A phenylalanine on a target loop sat in the middle of this site, between a helix and a tryptophan-bearing loop. The target was the thioredoxin domain of thiol:disulfide interchange protein DsbD 1 from Pseudomonas aeruginosa, and the binder was a 69-residue minibinder.

Target sequence: HPLGRSVPSIHAGPPSTPGEWQNLTTPAQLDAALAEARQAGKPVLLDWYADWCISCKVIERQVLTDPTVQARLPAYRLLRFDITESNPAQRGLLDRYNLFGPPAILFFAPGGDEWSDLRVIGEIDAAGLAERLRRAAT

Starting binder: NMSKKELKKIAKELRELDKKYGLPKNFGYVVDKFEEGKATPKQVVKYIRNVYGGDDKEFYDELDKILNQ

Structure prediction before any mutation:
């Protein structure tokens, strides 16, 4: 299905290129991905997503594609947790992170601690996300 | 803070609203958190707007009516 359009790439496995999102659906996958990023000394951007989430689609199409955001993404390990199924394991993970659901964007330091002051709950515009990405890198 | 009885009454009405509109799968989880006293009415509305969209006036009028009895 060639669409001829540029969209953010989403992958189910470990990322193969800088700026590529790793798609996750289970708590074990998330734990492993966070451990791998910590071991690599990489900061993490964790995006909470679902197919039934209208604001998530707006963020994906209008915010994550913005050039100012795109320019800053390669500095981060990019993780997308897809909660479309909303199964008990995924809901348990929402409890662990104290989230009601998508959309949410969480930032983790290279050492693995969350930068909780940077947490995004709900919609954000490209300027707002770019600023948070800048602050996290400093 | 709402009483346990008020939370249960409102949660029941939210579940009926879900049946009427066929809301996204995660709505039941959010109602459970509300009934447990772990979410405020404002947090519920904000979450719903983010997930379901902001423009269905009839739905949001009904939601506000339920949450602000």
């Amino acid at each position: 299905h060639p669409l001829g359009r540029s969209v953010p790439s989403i992958h189910a496995g470990p990322p193969s290129t800088p700026g590529e999102w790793q798609n996750l659906t289970t708590p074990a996958q998330l734990d492993a991905a966070l451990a791998e990023a910590r071991q690599a000394g990489k900061p993490v951007l964790l995006d909470w997503y679902a197919d039934w989430c209208i604001s998530c689609k707006v963020i994906e199409r209008q915010v994550l594609t913005d050039p100012t955001v795109q320019a800053r993404l390669p500095a981060y390990r990019l993780l997308r947790f897809d909660i479309t199924e909303s199964n008990p394991a995924q809901r348990g993970l929402l409890d662990r992170y104290n989230l009601f659901g998508p959309p949410a964007i969480l930032f983790f330091a290279p050492g693995g601690d969350e930068w909780s002051d940077l947490r995004v709950i709900g919609e954000i515009d490209a300027a707002g996300l770019a600023e948070r990405l800048r602050r996290a890198a400093t | 803070n709402m009483s346990k009885k008020e939370l249960k009454k409102i949660a029941k009405e939210l579940r009926e609203l879900d049946k009427k509109y066929g809301l996204p799968k995660n709505f039941g989880y959010v109602v459970d958190k509300f009934e447990e006293g772990k979410a405020t009415p404002k947090q519920v509305v904000k979450y719903i707007r983010n997930v379901y969209g902001g423009d269905d006036k009839e739905f949001y009028d009904e939601l506000d009516k339920i949450l602000n009895q």

At the start, binder helix 2 lay against the target's Trp52, Ser86, Arg91, Leu94, Asp95 and Phe100, while helix 3 reached from Phe100 to the target backbone at Ile54 and Ser55. Each round modified the best design so far, called the template. All structures and outcomes came from computed assessments of the interface, not from experiments.

In round 1, binder Lys33 to Met gave a poorer predicted binder. This helix 2 lysine had formed a salt bridge with target Asp95 and rested against Phe100. Methionine kept a long nonpolar chain, yet the variant had no reliable placement, suggesting that the charge mattered.

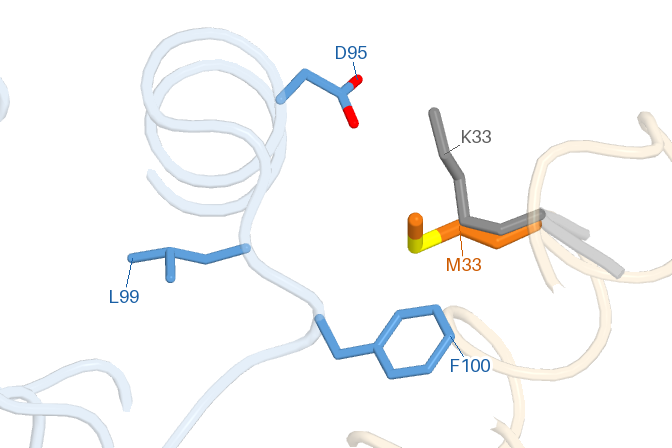
Lys33 to Met, with the old side chain gray, the new one orange, and target Asp95, Leu99 and Phe100 blue. In every panel, a dashed line is a polar contact in that particular model; the description keeps to bonds found in a majority of the models.

Round 2 changed binder Ala39 to Met, and predicted affinity was higher. Both loop residues touched target Phe100, but the longer methionine probably covered the ring better. Binder Tyr47 gained a hydrogen bond to the target's Pro102 backbone and binder Tyr52 met target Trp52, while binder Gln43, Tyr47 and Asn50 lost some packing. Met39 was carried forward.

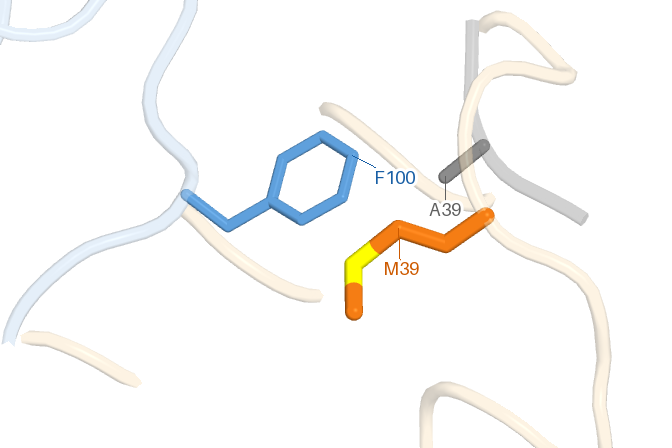
Ala39 to Met beside target Phe100.

Round 3 combined Glu6 to Lys, Tyr29 to His, Met39 to Leu and Asp56 to Asn, and scored below the template. Binder positions 6 and 56 made no lasting target contact, and Leu39 still met target Phe100. In helix 2, His29 still reached target Arg91 and Asp95 but lacked the tyrosine's packing against Leu94 and Phe100, a plausible source of the loss.

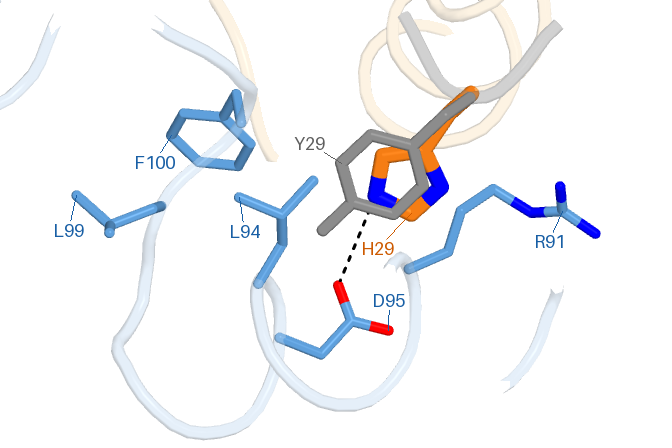
Tyr29 to His with target Arg91, Leu94, Asp95, Leu99 and Phe100.

With Lys25 to Asn, Tyr29 to Gln, Met39 to Tyr and Gly53 to Tyr in round 4, the modelled interaction got much weaker. The replaced binder residues had touched the target from Arg91 and Phe100 across to, faintly, Ile54. No dependable complex emerged, and no single substitution could be blamed.

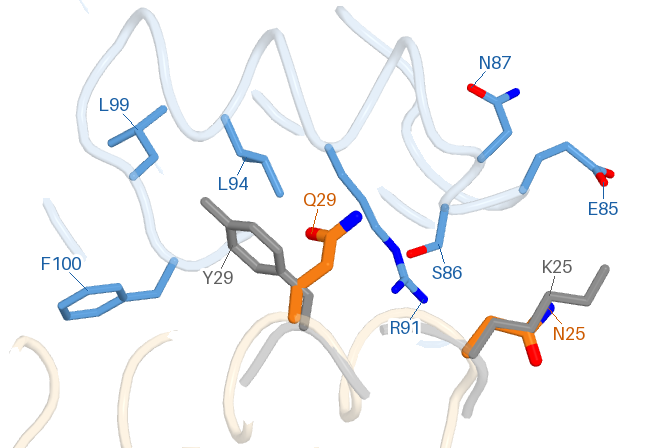
Tyr29 to Gln and Lys25 to Asn, overlaid on the template's pose, with target Glu85, Ser86, Asn87, Arg91, Leu94, Leu99 and Phe100.

Lys25 to Gln, Lys33 to Ile, Asn50 to Phe and Val51 to Ile made a far poorer predicted binder in round 5. Binder Asn50 and Val51, in helix 3, had hydrogen-bonded to the target backbone at Ser55 and Ile54. Extra bulk there may have compounded the loss of the Lys33 charge, but the variant's position was uncertain.

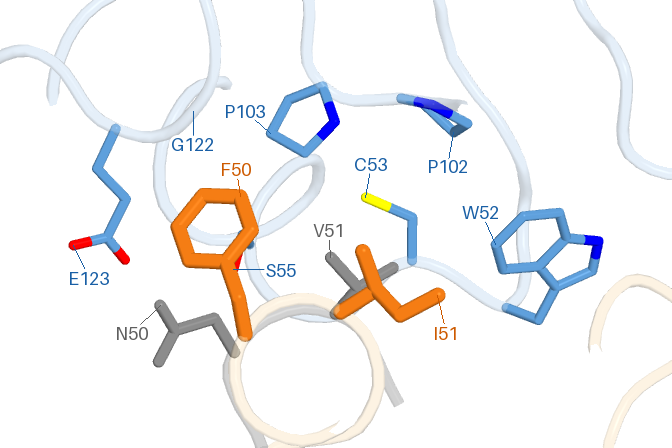
Val51 to Ile and Asn50 to Phe with target Trp52, Cys53, Ser55, Pro102, Pro103, Gly122 and Glu123.

Round 6 brought Asn26 to Asp, Tyr47 to Phe, Val51 to Ala and Tyr52 to Thr, and predicted affinity was much lower. Binder Asn26, Val51 and Tyr52 had all leaned on target Trp52. Uncovering that ring may explain why no convincing arrangement was found.

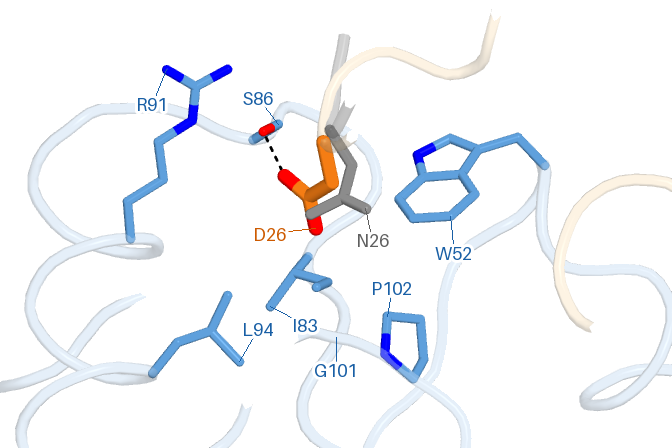
Asn26 to Asp with target Trp52, Ile83, Ser86, Arg91, Leu94, Gly101 and Pro102.

Binder Tyr29 to Ser, in round 7, scored far below the template. The tyrosine had spanned target Arg91, Leu94, Asp95 and Phe100, hydrogen-bonding to Asp95 and the Leu99 backbone. Serine offered a hydroxyl but presumably lacked the reach and surface, and the binder could not be placed reliably.

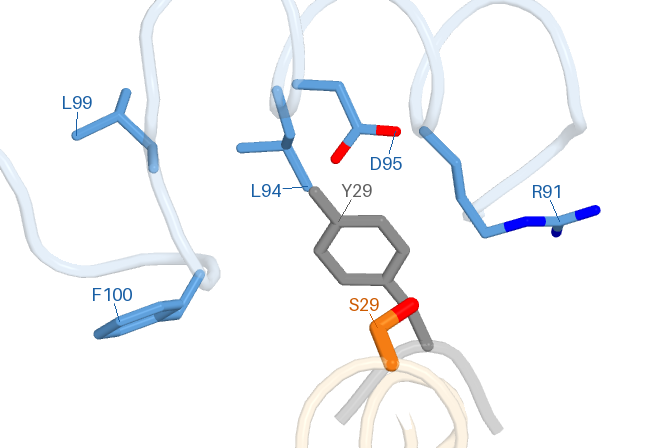
Tyr29 to Ser with target Arg91, Leu94, Asp95, Leu99 and Phe100.

The round 8 variant, Asn26 to Ser, was expected to be a much weaker binder. This helix 2 asparagine had rested against target Trp52. Serine may have been too small to fill that space, though there was no trustworthy complex to inspect.

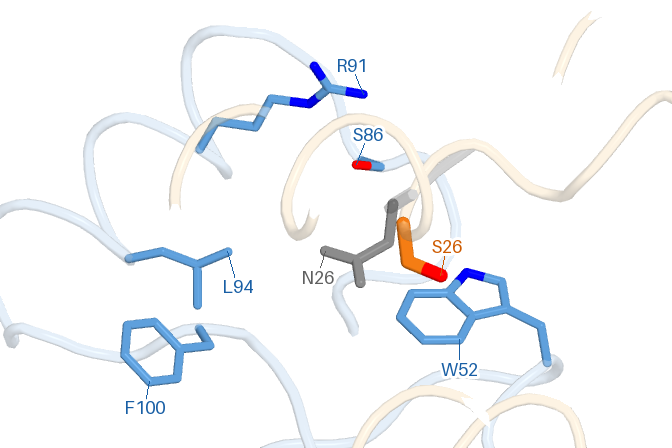
Asn26 to Ser, overlaid on the template's pose, with target Trp52, Ser86, Arg91, Leu94 and Phe100.

In round 9, binder Asn26 to His produced a better predicted binder. Histidine kept the contact with target Trp52 and hydrogen-bonded to the Phe100 backbone, as the asparagine had in the starting design. Its flat, polar ring seemed suited to doing both jobs at once. His26 joined Met39 in the template.

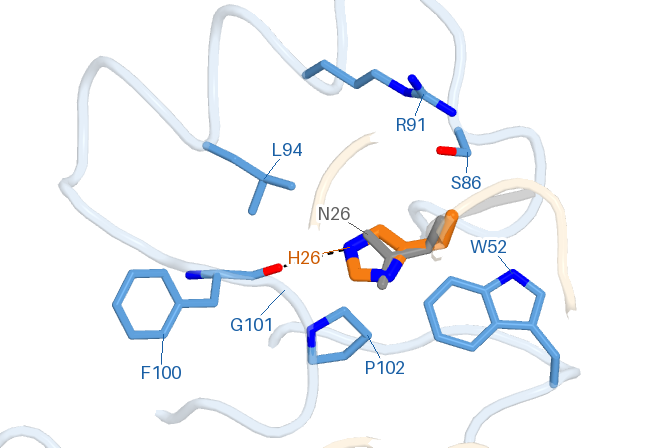
Asn26 to His with target Trp52, Ser86, Arg91, Leu94, Phe100, Gly101 and Pro102.

Round 10 made Pro24 to Val, His26 to Thr, Lys38 to Met and Val51 to Leu, and the modelled interaction weakened sharply. Binder Pro24, His26 and Val51 had surrounded target Trp52, whereas binder Lys38 only grazed target Phe100. The variant found no clear seat, possibly because the fit around the tryptophan was disturbed.

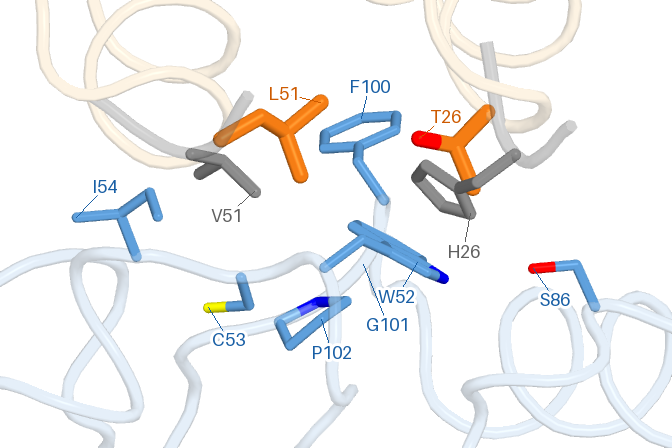
Val51 to Leu and His26 to Thr with target Trp52, Cys53, Ile54, Ser86, Phe100, Gly101 and Pro102.

Binder Tyr47 to Phe left predicted affinity about unchanged in round 11. This helix 3 ring lost its hydrogen bond to the target's Pro102 backbone and traded contact with Gly101 for Trp52. Among other shifts, binder His26 gained a hydrogen bond to target Ser86, perhaps compensating. The hydroxyl appeared dispensable, but the template kept Tyr47.

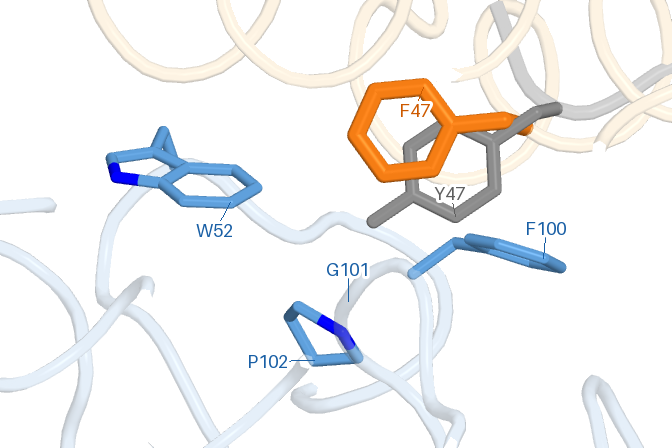
Tyr47 to Phe with target Trp52, Phe100, Gly101 and Pro102.

Round 12, with His26 to Ala, Tyr29 to Lys, Lys33 to Asp and Tyr47 to Trp, scored far below the template. It removed the binder rings that met target Trp52 and Leu94, and put a negative charge where lysine had paired with target Asp95. Lost packing and repulsion were both plausible, but no credible complex remained to show either.

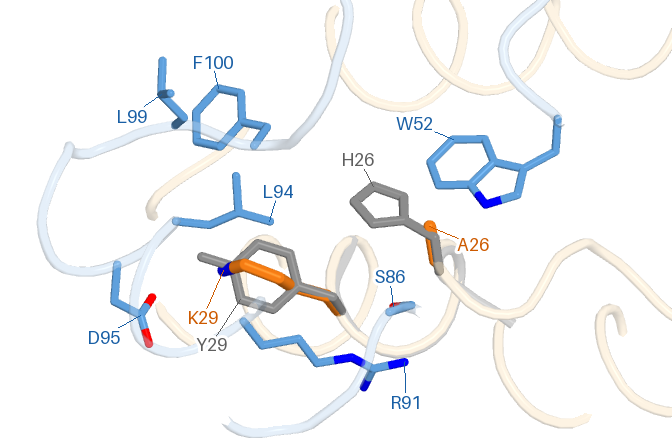
Tyr29 to Lys and His26 to Ala, overlaid on the template's pose, with target Trp52, Ser86, Arg91, Leu94, Asp95, Leu99 and Phe100.

Binder His26 to Glu lowered predicted affinity greatly in round 13. Glutamate had no ring to lay against target Trp52 and, when charged, could not donate a hydrogen bond to the Phe100 backbone. Either lack might account for the variant's unsettled placement.

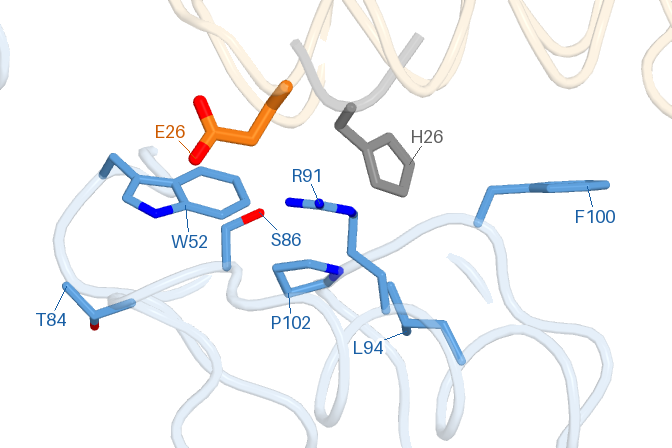
His26 to Glu with target Trp52, Thr84, Ser86, Arg91, Leu94, Phe100 and Pro102.

Round 14 made Tyr29 to His alone, giving a poorer predicted binder. The smaller ring touched only target Arg91, losing Leu94, Asp95, Leu99 and Phe100. New contacts between binder His26 and target Ser86 did not make up the difference, which supported the reading of round 3.

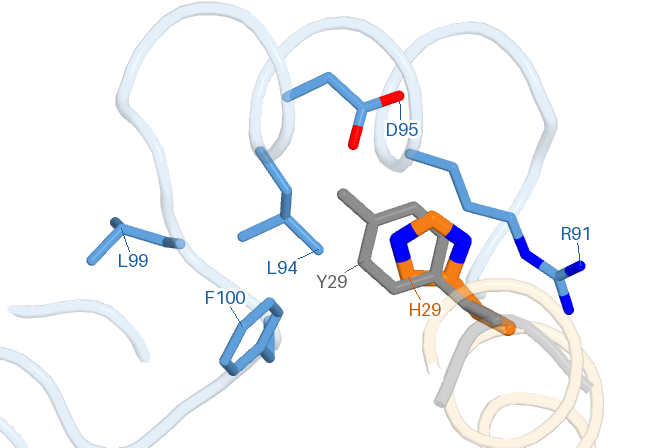
Tyr29 to His with target Arg91, Leu94, Asp95, Leu99 and Phe100.

Lys25 to Arg, His26 to Leu, Gln43 to His and Val51 to Lys gave a design expected to bind much more weakly in round 15. Binder Val51 had nestled against target Trp52 and Cys53, where a long, charged chain probably fitted badly, and leucine could not replace the hydrogen bond of binder His26. No reliable arrangement was obtained.

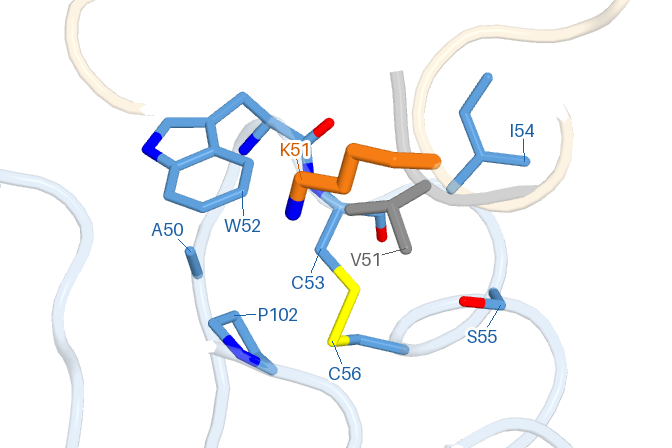
Val51 to Lys, overlaid on the template's pose, with target Ala50, Trp52, Cys53, Ile54, Ser55, Cys56 and Pro102.

After binder His26 to Met in round 16, the modelled interaction got far weaker. Histidine had touched target Trp52 and bonded to the Phe100 backbone, whereas the methionine variant had no well-defined position. Flexible, nonpolar bulk apparently could not stand in for a polar ring.

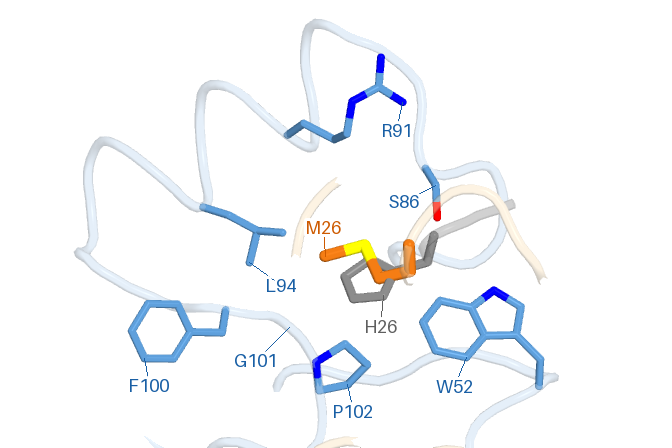
His26 to Met with target Trp52, Ser86, Arg91, Leu94, Phe100, Gly101 and Pro102.

Round 17, binder Lys25 to Met, scored below the template. Both helix 2 residues hydrogen-bonded to target Arg91 through their own backbone, so the contacts did not explain the drop.

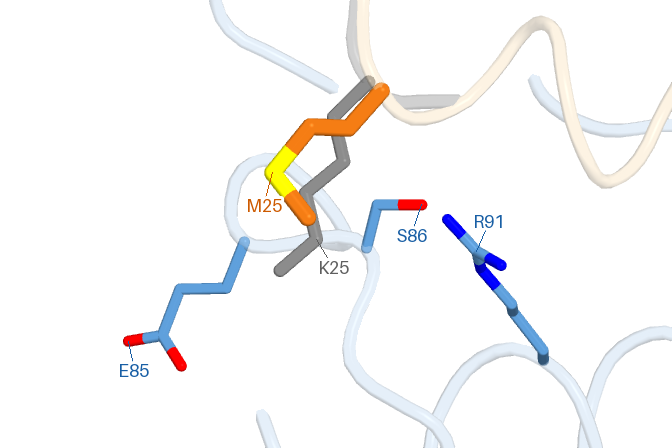
Lys25 to Met with target Glu85, Ser86 and Arg91.

Round 18 combined Leu7 to Arg, Gly28 to Asp, Asn50 to Leu and Tyr52 to Leu, and predicted affinity was higher. Binder Asp28 formed a salt bridge with target Arg91, which glycine had only brushed. Binder Leu50 kept the backbone bonds to target Ser55 and added packing against Ser55, Pro103, Gly122 and Glu123. Binder Leu52 largely let go of target Trp52, and position 7 stayed off the interface. The new charge pair and packing were likely contributors, though neither was isolated. All four substitutions entered the template.

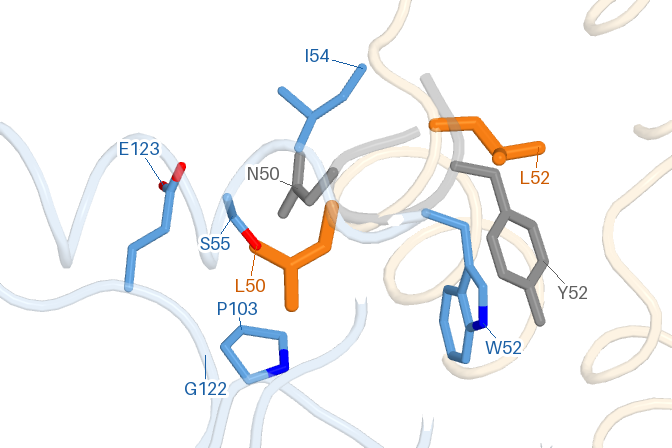
Asn50 to Leu and Tyr52 to Leu with target Trp52, Ile54, Ser55, Pro103, Gly122 and Glu123.

In round 19, binder Asp28 to Ser scored about level with the template. A hydrogen bond to target Arg91 replaced the salt bridge, suggesting that this helix 2 position did not need a charge. Asp28 was retained.

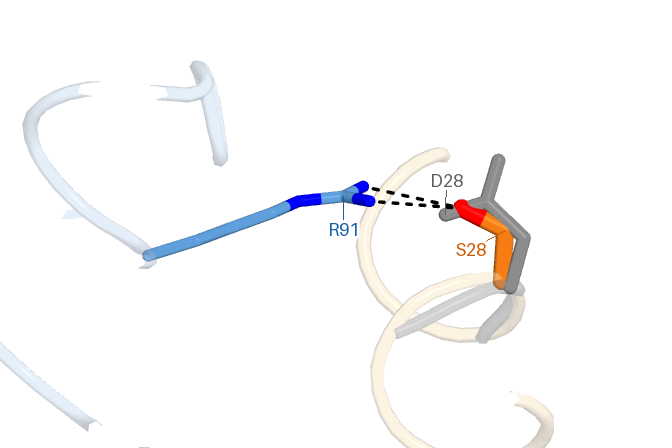
Asp28 to Ser beside target Arg91.

The best design was that of round 18, a far better predicted binder than the start. It carried Leu7 to Arg, Asn26 to His, Gly28 to Asp, Ala39 to Met, Asn50 to Leu and Tyr52 to Leu.

Final binder: NMSKKERKKIAKELRELDKKYGLPKHFDYVVDKFEEGKMTPKQVVKYIRLVLGGDDKEFYDELDKILNQ

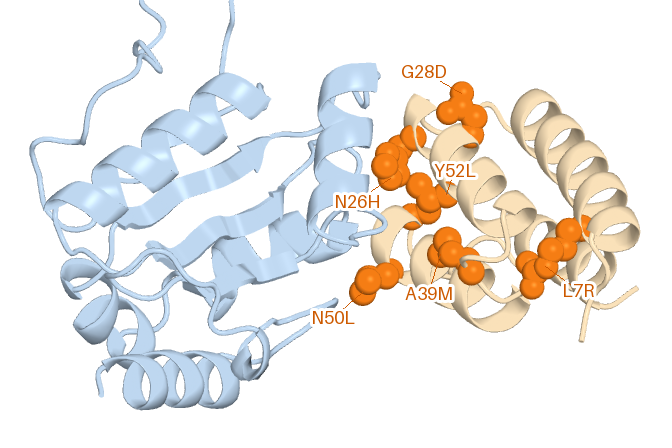
The final complex, with the target pale blue, the binder pale orange and side chains that differ from the start as orange spheres.

The predictions favored a binder that enclosed the target's Phe100 and Trp52 while satisfying nearby polar groups. On helix 2, that meant histidine at 26 for packing and hydrogen bonding, tyrosine at 29 to span target Arg91 to Phe100, and lysine at 33 to pair with target Asp95. Methionine suited binder position 39, and aspartate or serine served equally at 28. On helix 3, either tyrosine or phenylalanine fitted at 47, while Leu50 and Val51 combined backbone hydrogen bonds with nonpolar packing, although neither position was varied alone. The predictions disfavored serine, glutamate or methionine at binder position 26, smaller side chains at 29, and methionine in place of Lys25 or Lys33.